Scientist: A leucine near the end of the target's last helix sits among the binder's isoleucines and valine. The target is large ribosomal subunit protein uL29 from a Patescibacteria bacterium, and the binder is an 81-residue minibinder.

Target: MKLKEIRAKSVSDLQKLLAEKRETLRDIRFKVSQNQHKNYNELGVLKSDIAQILTVMKEMKLVDELSNKDSK

Starting design: NNGGGGEEEEEEEEEEEEAIQAPKMARRMRKIIKILKRKKGSKEFRYIKKVALIALRIGGAFESPEIKRLQREMRRLIRSQ

Predicted complex (target, then binder):
């Protein structure tokens, strides 16, 4: 998943995507523990996606907090 | 794996998401520009510049002409200070 796509999403959409990616990660980890999953590259890509999503969510929250400072 | 087919659907979703999120990002950037101008020389100005740099990076995800104009204005304010 490209960083540009992640940056264009709302925090709400990123939260949903994060939950989906974490569920998929859990499923793959279980299948690996059962020796039933052979595509280990998918695991690395998934971990990278999760890390990027978390970073962008933090950045967006900082931007939102500053931009809303006067509206409180 | 299976090449090609999924990217067209993802590209269409990306365009819809950008159209929805671009005005929201522009609003955030306009507000941050106001804060940069108002808080020039203040104790918290370095933090405000740091957040403005983050906003510049996020704004790079958008092709909106308004966001590009706001990026130029924001860069100018950061550099002149």
């Amino acid at each position: 998943m490209k960083l540009k796509e992640i940056r264009a999403k709302s925090v709400s959409d990123l939260q949903k995507l994060l939950a989906e990616k974490r569920e998929t990660l859990r499923d793959i980890r279980f299948k690996v523990s059962q020796n039933q999953h052979k595509n280990y590259n998918e695991l690395g890509v998934l971990k990278s996606d999760i890390a990027q999503i978390l970073t962008v969510m933090k950045e967006m929250k900082l931007v939102d907090e500053l931009s809303n400072k006067d509206s409180k | 794996n299976n090449g090609g087919g999924g990217e067209e659907e993802e590209e269409e979703e990306e365009e819809e998401e950008e159209a929805i999120q671009a005005p929201k990002m522009a609003r955030r950037m306009r507000k941050i520009i106001k804060i940069l101008k108002r808080k020039k020389g203040s104790k918290e100005f370095r933090y405000i510049k740091k957040v403005a740099l983050i906003a510049l990076r996020i704004g790079g995800a958008f092709e909106s002409p308004e966001i590009k104009r706001l990026q130029r204005e924001m860069r100018r304010l950061i550099r002149s200070q």

Colleague: That leucine is target L66, which lines a hydrophobic strip with M60 and V63, bordered by acidic E59, D64 and D70. All structures and binding outcomes here are computed predictions, not measurements. Each trial mutates the reference, the best design so far.

Scientist: How does R38Y/V51F stack up against the starting design?

Colleague: Far behind in predicted binding, with no reliable placement on the target. Binder R38 pairs with target D70, while V51 rests against target V63 and L66. Tyrosine gives up the charge, and phenylalanine may crowd the strip.

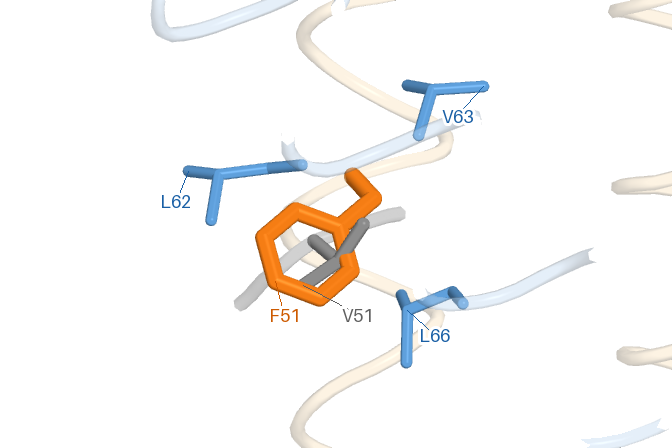
V51F beside target L62, V63 and L66, with the old side chain gray, the new one orange and target residues blue. Only one of the repeated predictions is pictured each time, with dashes for its possible hydrogen bonds; only those that persist from model to model count as bonds in the text.

Scientist: Is the interaction likely to be reinforced by E14R/R28D?

Colleague: No, likely badly undermined, and the docking becomes uncertain. Arginine could relieve binder E14's repulsion with target E5, but aspartate replaces binder R28's salt bridge to target D64 with a like charge.

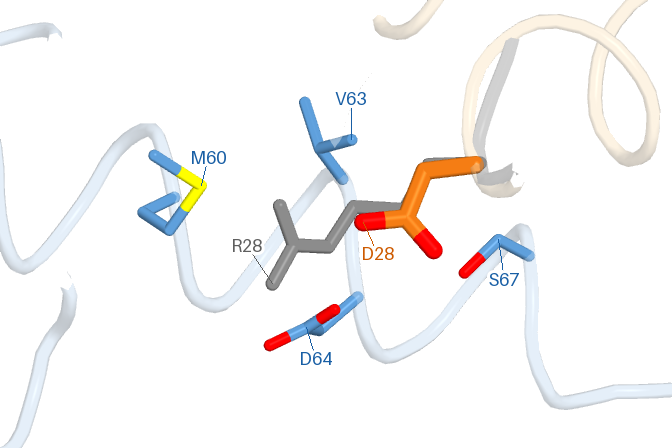
R28D overlaid on the earlier pose, near target V63, D64 and S67.

Scientist: Does K50R/I58L cost us anything in binding?

Colleague: No, it gains predicted binding and becomes the reference. Binder L58 keeps isoleucine's contacts with target E59 and M60 and adds R7, while binder A61 gains target A8, though Q21 and I32 shed some contacts. Position 50 has no lasting contact either way, so leucine's shape is the likelier cause, though it isn't tested alone.

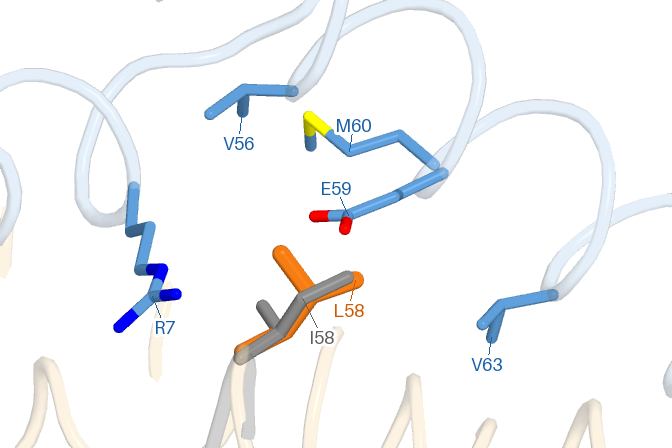
I58L among target R7, E59, M60 and V63.

Scientist: How would you characterise the impact of E14R/R28Y/A61L on the bound state?

Colleague: The modelled complex is strongly destabilised and has no dependable arrangement. Tyrosine cannot form the salt bridge to target D64, and leucine may not fit where binder A61 nestles against target R7 and A8. Arginine's effect beside target E5 cannot be separated out.

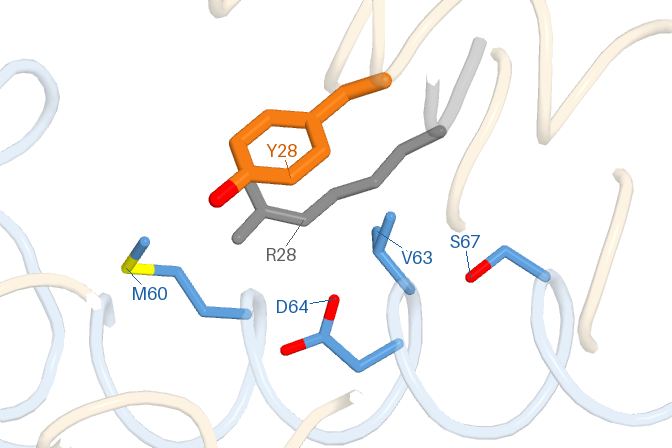
R28Y overlaid on the earlier pose, near target V63, D64 and S67.

Scientist: Does I54V/R57I/F62W retain, exceed or fall short of the reference's binding?

Colleague: It falls far short in the prediction. Binder V54 still meets target E59 and V63, and W62 still meets A8. I57 now touches target R7 without repelling it, but the salt bridge to E59 is gone, which may outweigh that relief.

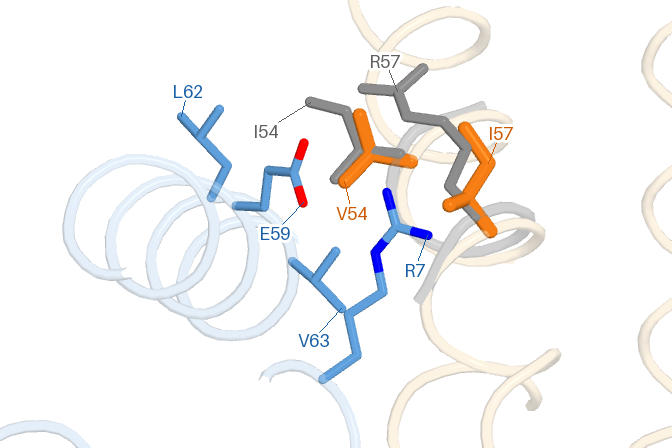
I54V and R57I near target R7, E59 and V63.

Scientist: Where does I48L/R57E/A61L stand against the reference?

Colleague: Far behind, with no trustworthy binding mode predicted. Binder E57 could attract target R7 but would repel its former partner E59. Leucine also reshapes binder I48's contact with target L66 and adds bulk at 61, so several causes are plausible.

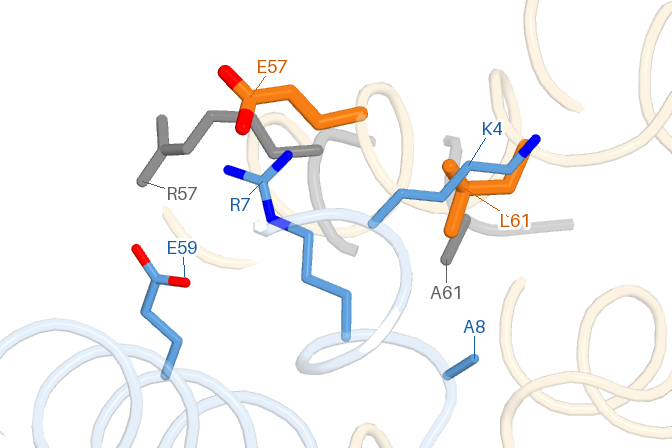
A61L and R57E overlaid on the earlier pose, near target R7, A8 and E59.

Scientist: Is E17S/A55M likely to strengthen the interaction?

Colleague: No, it likely weakens it greatly, leaving the binder's position unresolved. Binder E17 touches target K9 and hydrogen-bonds to the S10 backbone, which serine may be too short to reach, although it removes repulsion with D13. Binder A55 only grazes target V63, yet there may be no room for methionine.

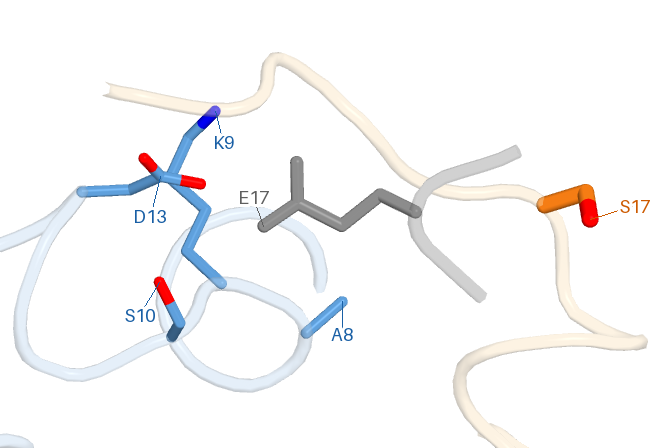
E17S overlaid on the earlier pose, near target K9, S10 and D13.

Scientist: Is there a binding cost to I48F/V51Y?

Colleague: Yes, a large predicted loss. Both binder positions keep contact with target L66, but 51 trades V63 for L62. I infer that the rings fit this strip less well than compact branched side chains.

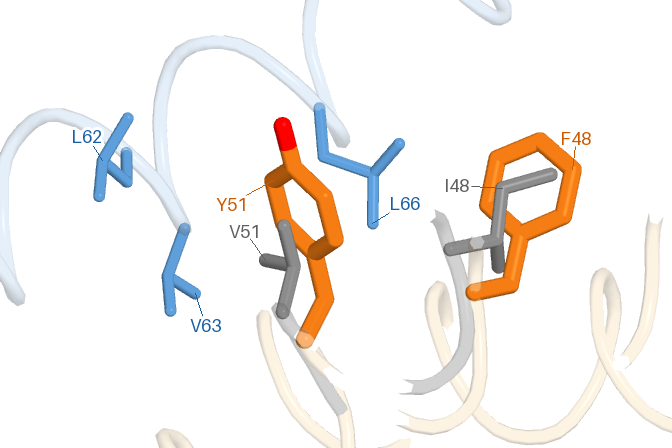
V51Y and I48F beside target L62, V63 and L66.

Scientist: What does E14R/Q21A do to the bound state?

Colleague: It is predicted to destabilise it. Binder R14 escapes the repulsion with target E5 but finds no steady partner. A21 only brushes target A8, whereas glutamine lies against S10, and binder E17 loses target K9. Removing a repulsion seems not to compensate for the thinner contact.

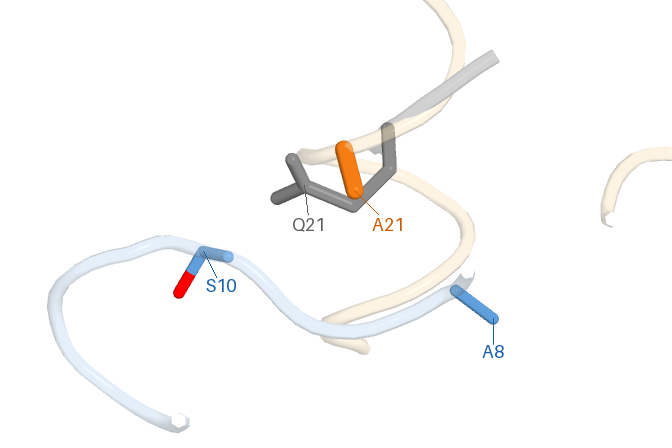
Q21A near target A8 and S10.

Scientist: Does K34R/Y47E retain, exceed or fall short of the reference's binding?

Colleague: It roughly retains the predicted binding, and the reference stays. Binder R34 gains a salt bridge to target D70 that lysine lacks, while E47 loses tyrosine's faint contact with target L62. The effects may cancel, or an exposed salt bridge may add little.

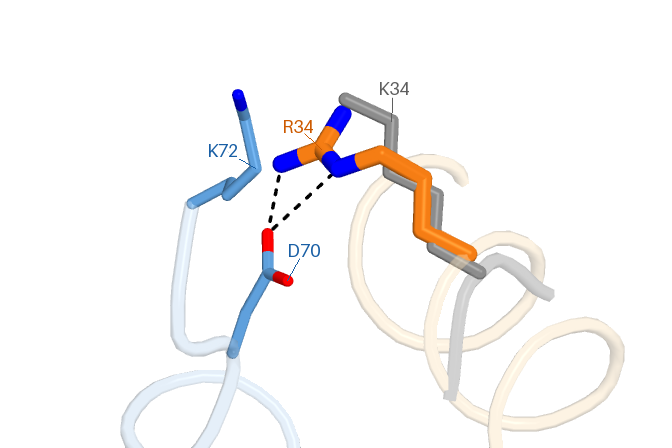
K34R near target D70 and K72.

Scientist: How does V51A/I54E compare with the reference?

Colleague: It is predicted far behind, without a settled docking. Both original binder residues cover target V63. Alanine would withdraw hydrophobic surface from V63 and L66, and glutamate would put a negative charge beside target E59.

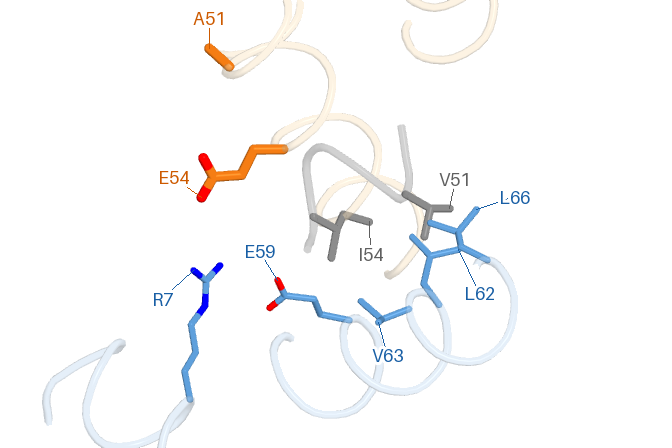
I54E and V51A near target E59, V63 and L66.

Scientist: Should we expect R38Q/A61S to reinforce the interaction?

Colleague: No, expect it to be severely undermined. Binder Q38 exchanges the salt bridge to target D70 for a hydrogen bond to S71. S61 keeps target R7 and A8 and adds contact with K4, including a backbone hydrogen bond. These new bonds may not repay the lost charge pair or the cost of burying a hydroxyl.

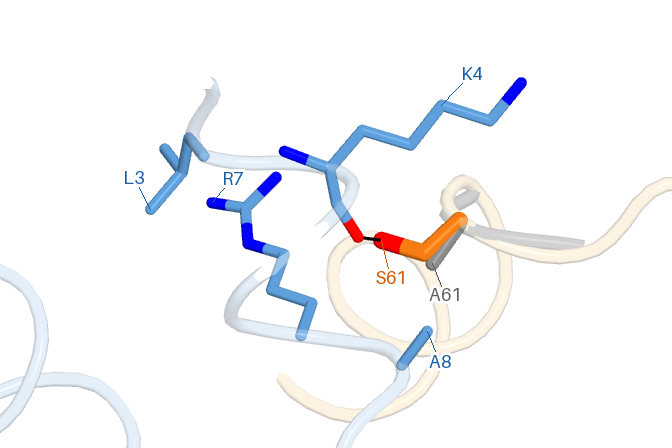
A61S beside target K4, R7 and A8.

Scientist: Do we give up any binding with R28M/R38K/I54Y?

Colleague: Yes, a great deal in the prediction, and no clear placement emerges. Methionine cannot pair with target D64, lysine keeps its charge but has less reach toward D70, and tyrosine may crowd E59 and V63.

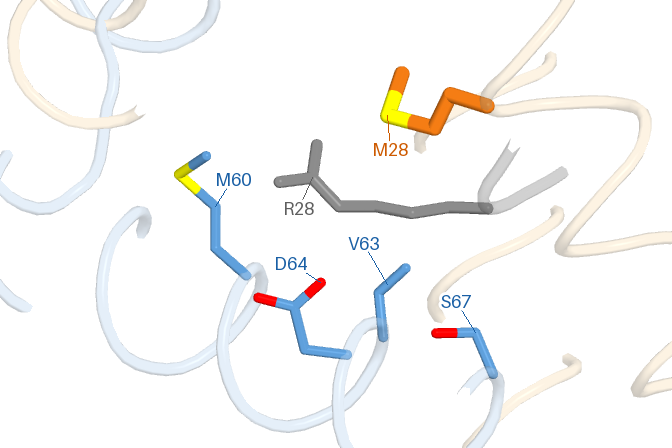
R28M overlaid on the earlier pose, near target V63, D64 and S67.

Scientist: How does Q21S/L58F affect the bound state?

Colleague: The computed complex is greatly destabilised, its geometry uncertain. Binder L58 lies among target R7, E59 and M60, where a rigid ring may not fit. Serine also shortens the side chain that reaches target S10.

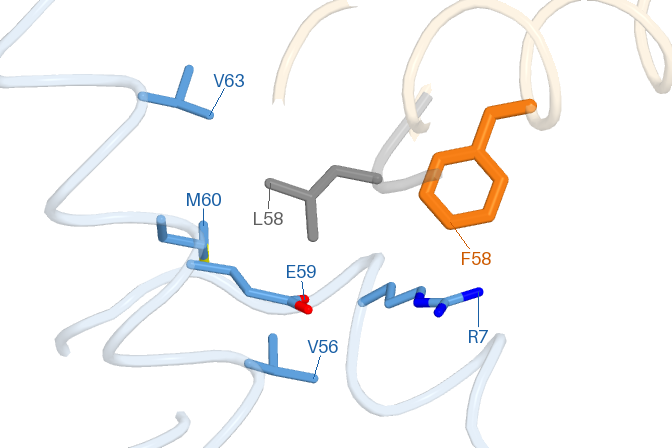
L58F overlaid on the earlier pose, among target R7, E59 and M60.

Scientist: Does E16L/R28K/R79A match, exceed or fall short of the reference?

Colleague: It about matches it in predicted binding and isn't carried forward. Binder K28 preserves the salt bridge to target D64 and the V63 contact, and also touches S67. Positions 16 and 79 have no stable target contact before or after. Alongside the aspartate, tyrosine and methionine variants, this suggests that positive charge matters at 28.

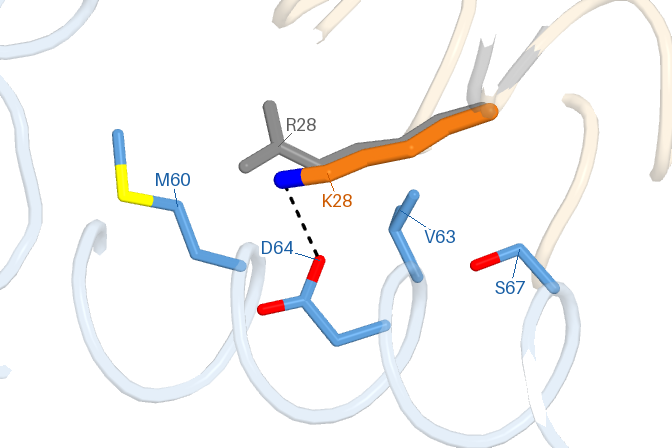
R28K beside target V63, D64 and S67.

Scientist: How does I35L/F62Q measure up?

Colleague: Behind the reference in predicted binding. Binder L35 still meets target L66, but Q62 only skims R7 and A8, whereas phenylalanine rests against A8. Neighbouring binder E63 also loses its salt bridge to target K4, so a loosened loop may be responsible.

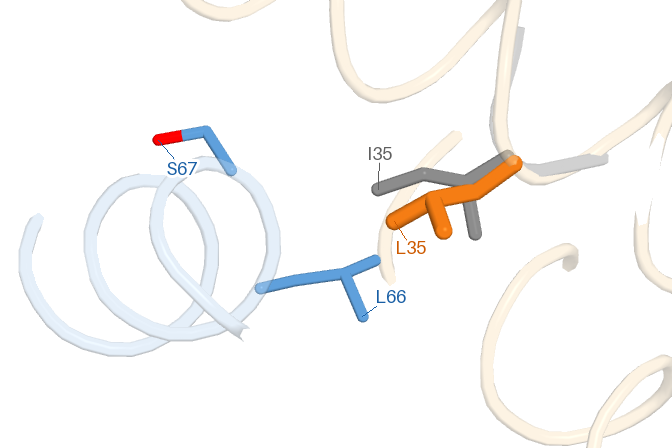
I35L beside target L66 and S67.

Scientist: Is Q21V/I32D/I54F likely to strengthen the interaction?

Colleague: No, likely to weaken it sharply, with no credible docking. Aspartate puts a charge where binder I32 covers target L66, which is usually costly. Phenylalanine adds bulk by target V63, and valine may not reach S10.

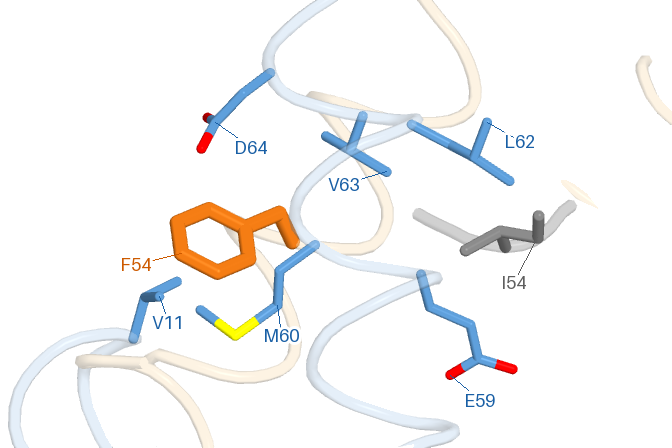
I54F overlaid on the earlier pose, near target E59, L62 and V63.

Scientist: Does E18Y/P23R/K31N cost any binding?

Colleague: No, predicted binding improves, and this becomes the reference. Binder K31 simply lies against target S67, while N31 also hydrogen-bonds to its side chain and backbone. Positions 18 and 23 make no persistent target contact, though replacing proline may steady the binder's first helix, so asparagine cannot take sole credit.

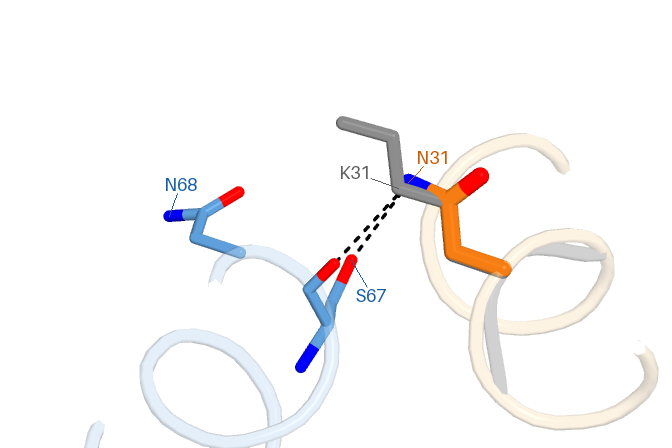
K31N beside target S67 and N68.

Scientist: Which design is best overall?

Colleague: That one, carrying E18Y/P23R/K31N/K50R/I58L. Its interface is confidently modelled, and its predicted binding is far better than the starting design's.

Final design: NNGGGGEEEEEEEEEEEYAIQARKMARRMRNIIKILKRKKGSKEFRYIKRVALIALRLGGAFESPEIKRLQREMRRLIRSQ

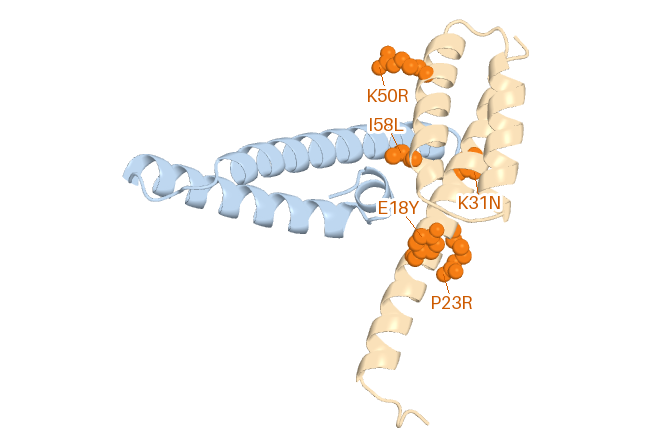
The final complex, with the target pale blue, the binder pale orange and side chains that differ from the start as orange spheres.

Scientist: What does this target want from a binder?

Colleague: The predictions favor medium-sized aliphatic side chains along the strip: binder I32, I35, I48 and V51 around target L66, I54 against V63, and L58 against M60 and R7. They favor keeping alanine at binder 55 and 61, glutamine at 21 and phenylalanine at 62.

Around the edge, they favor arginine or lysine at binder 28 for target D64, R38 for D70, R57 for E59, E63 for K4, and N31 for hydrogen bonds to S67. They disfavor aromatic rings at binder 48, 51, 54 and 58, acids in the hydrophobic strip, and giving up those salt bridges. Since the mutations come in groups, each single-position preference remains an inference.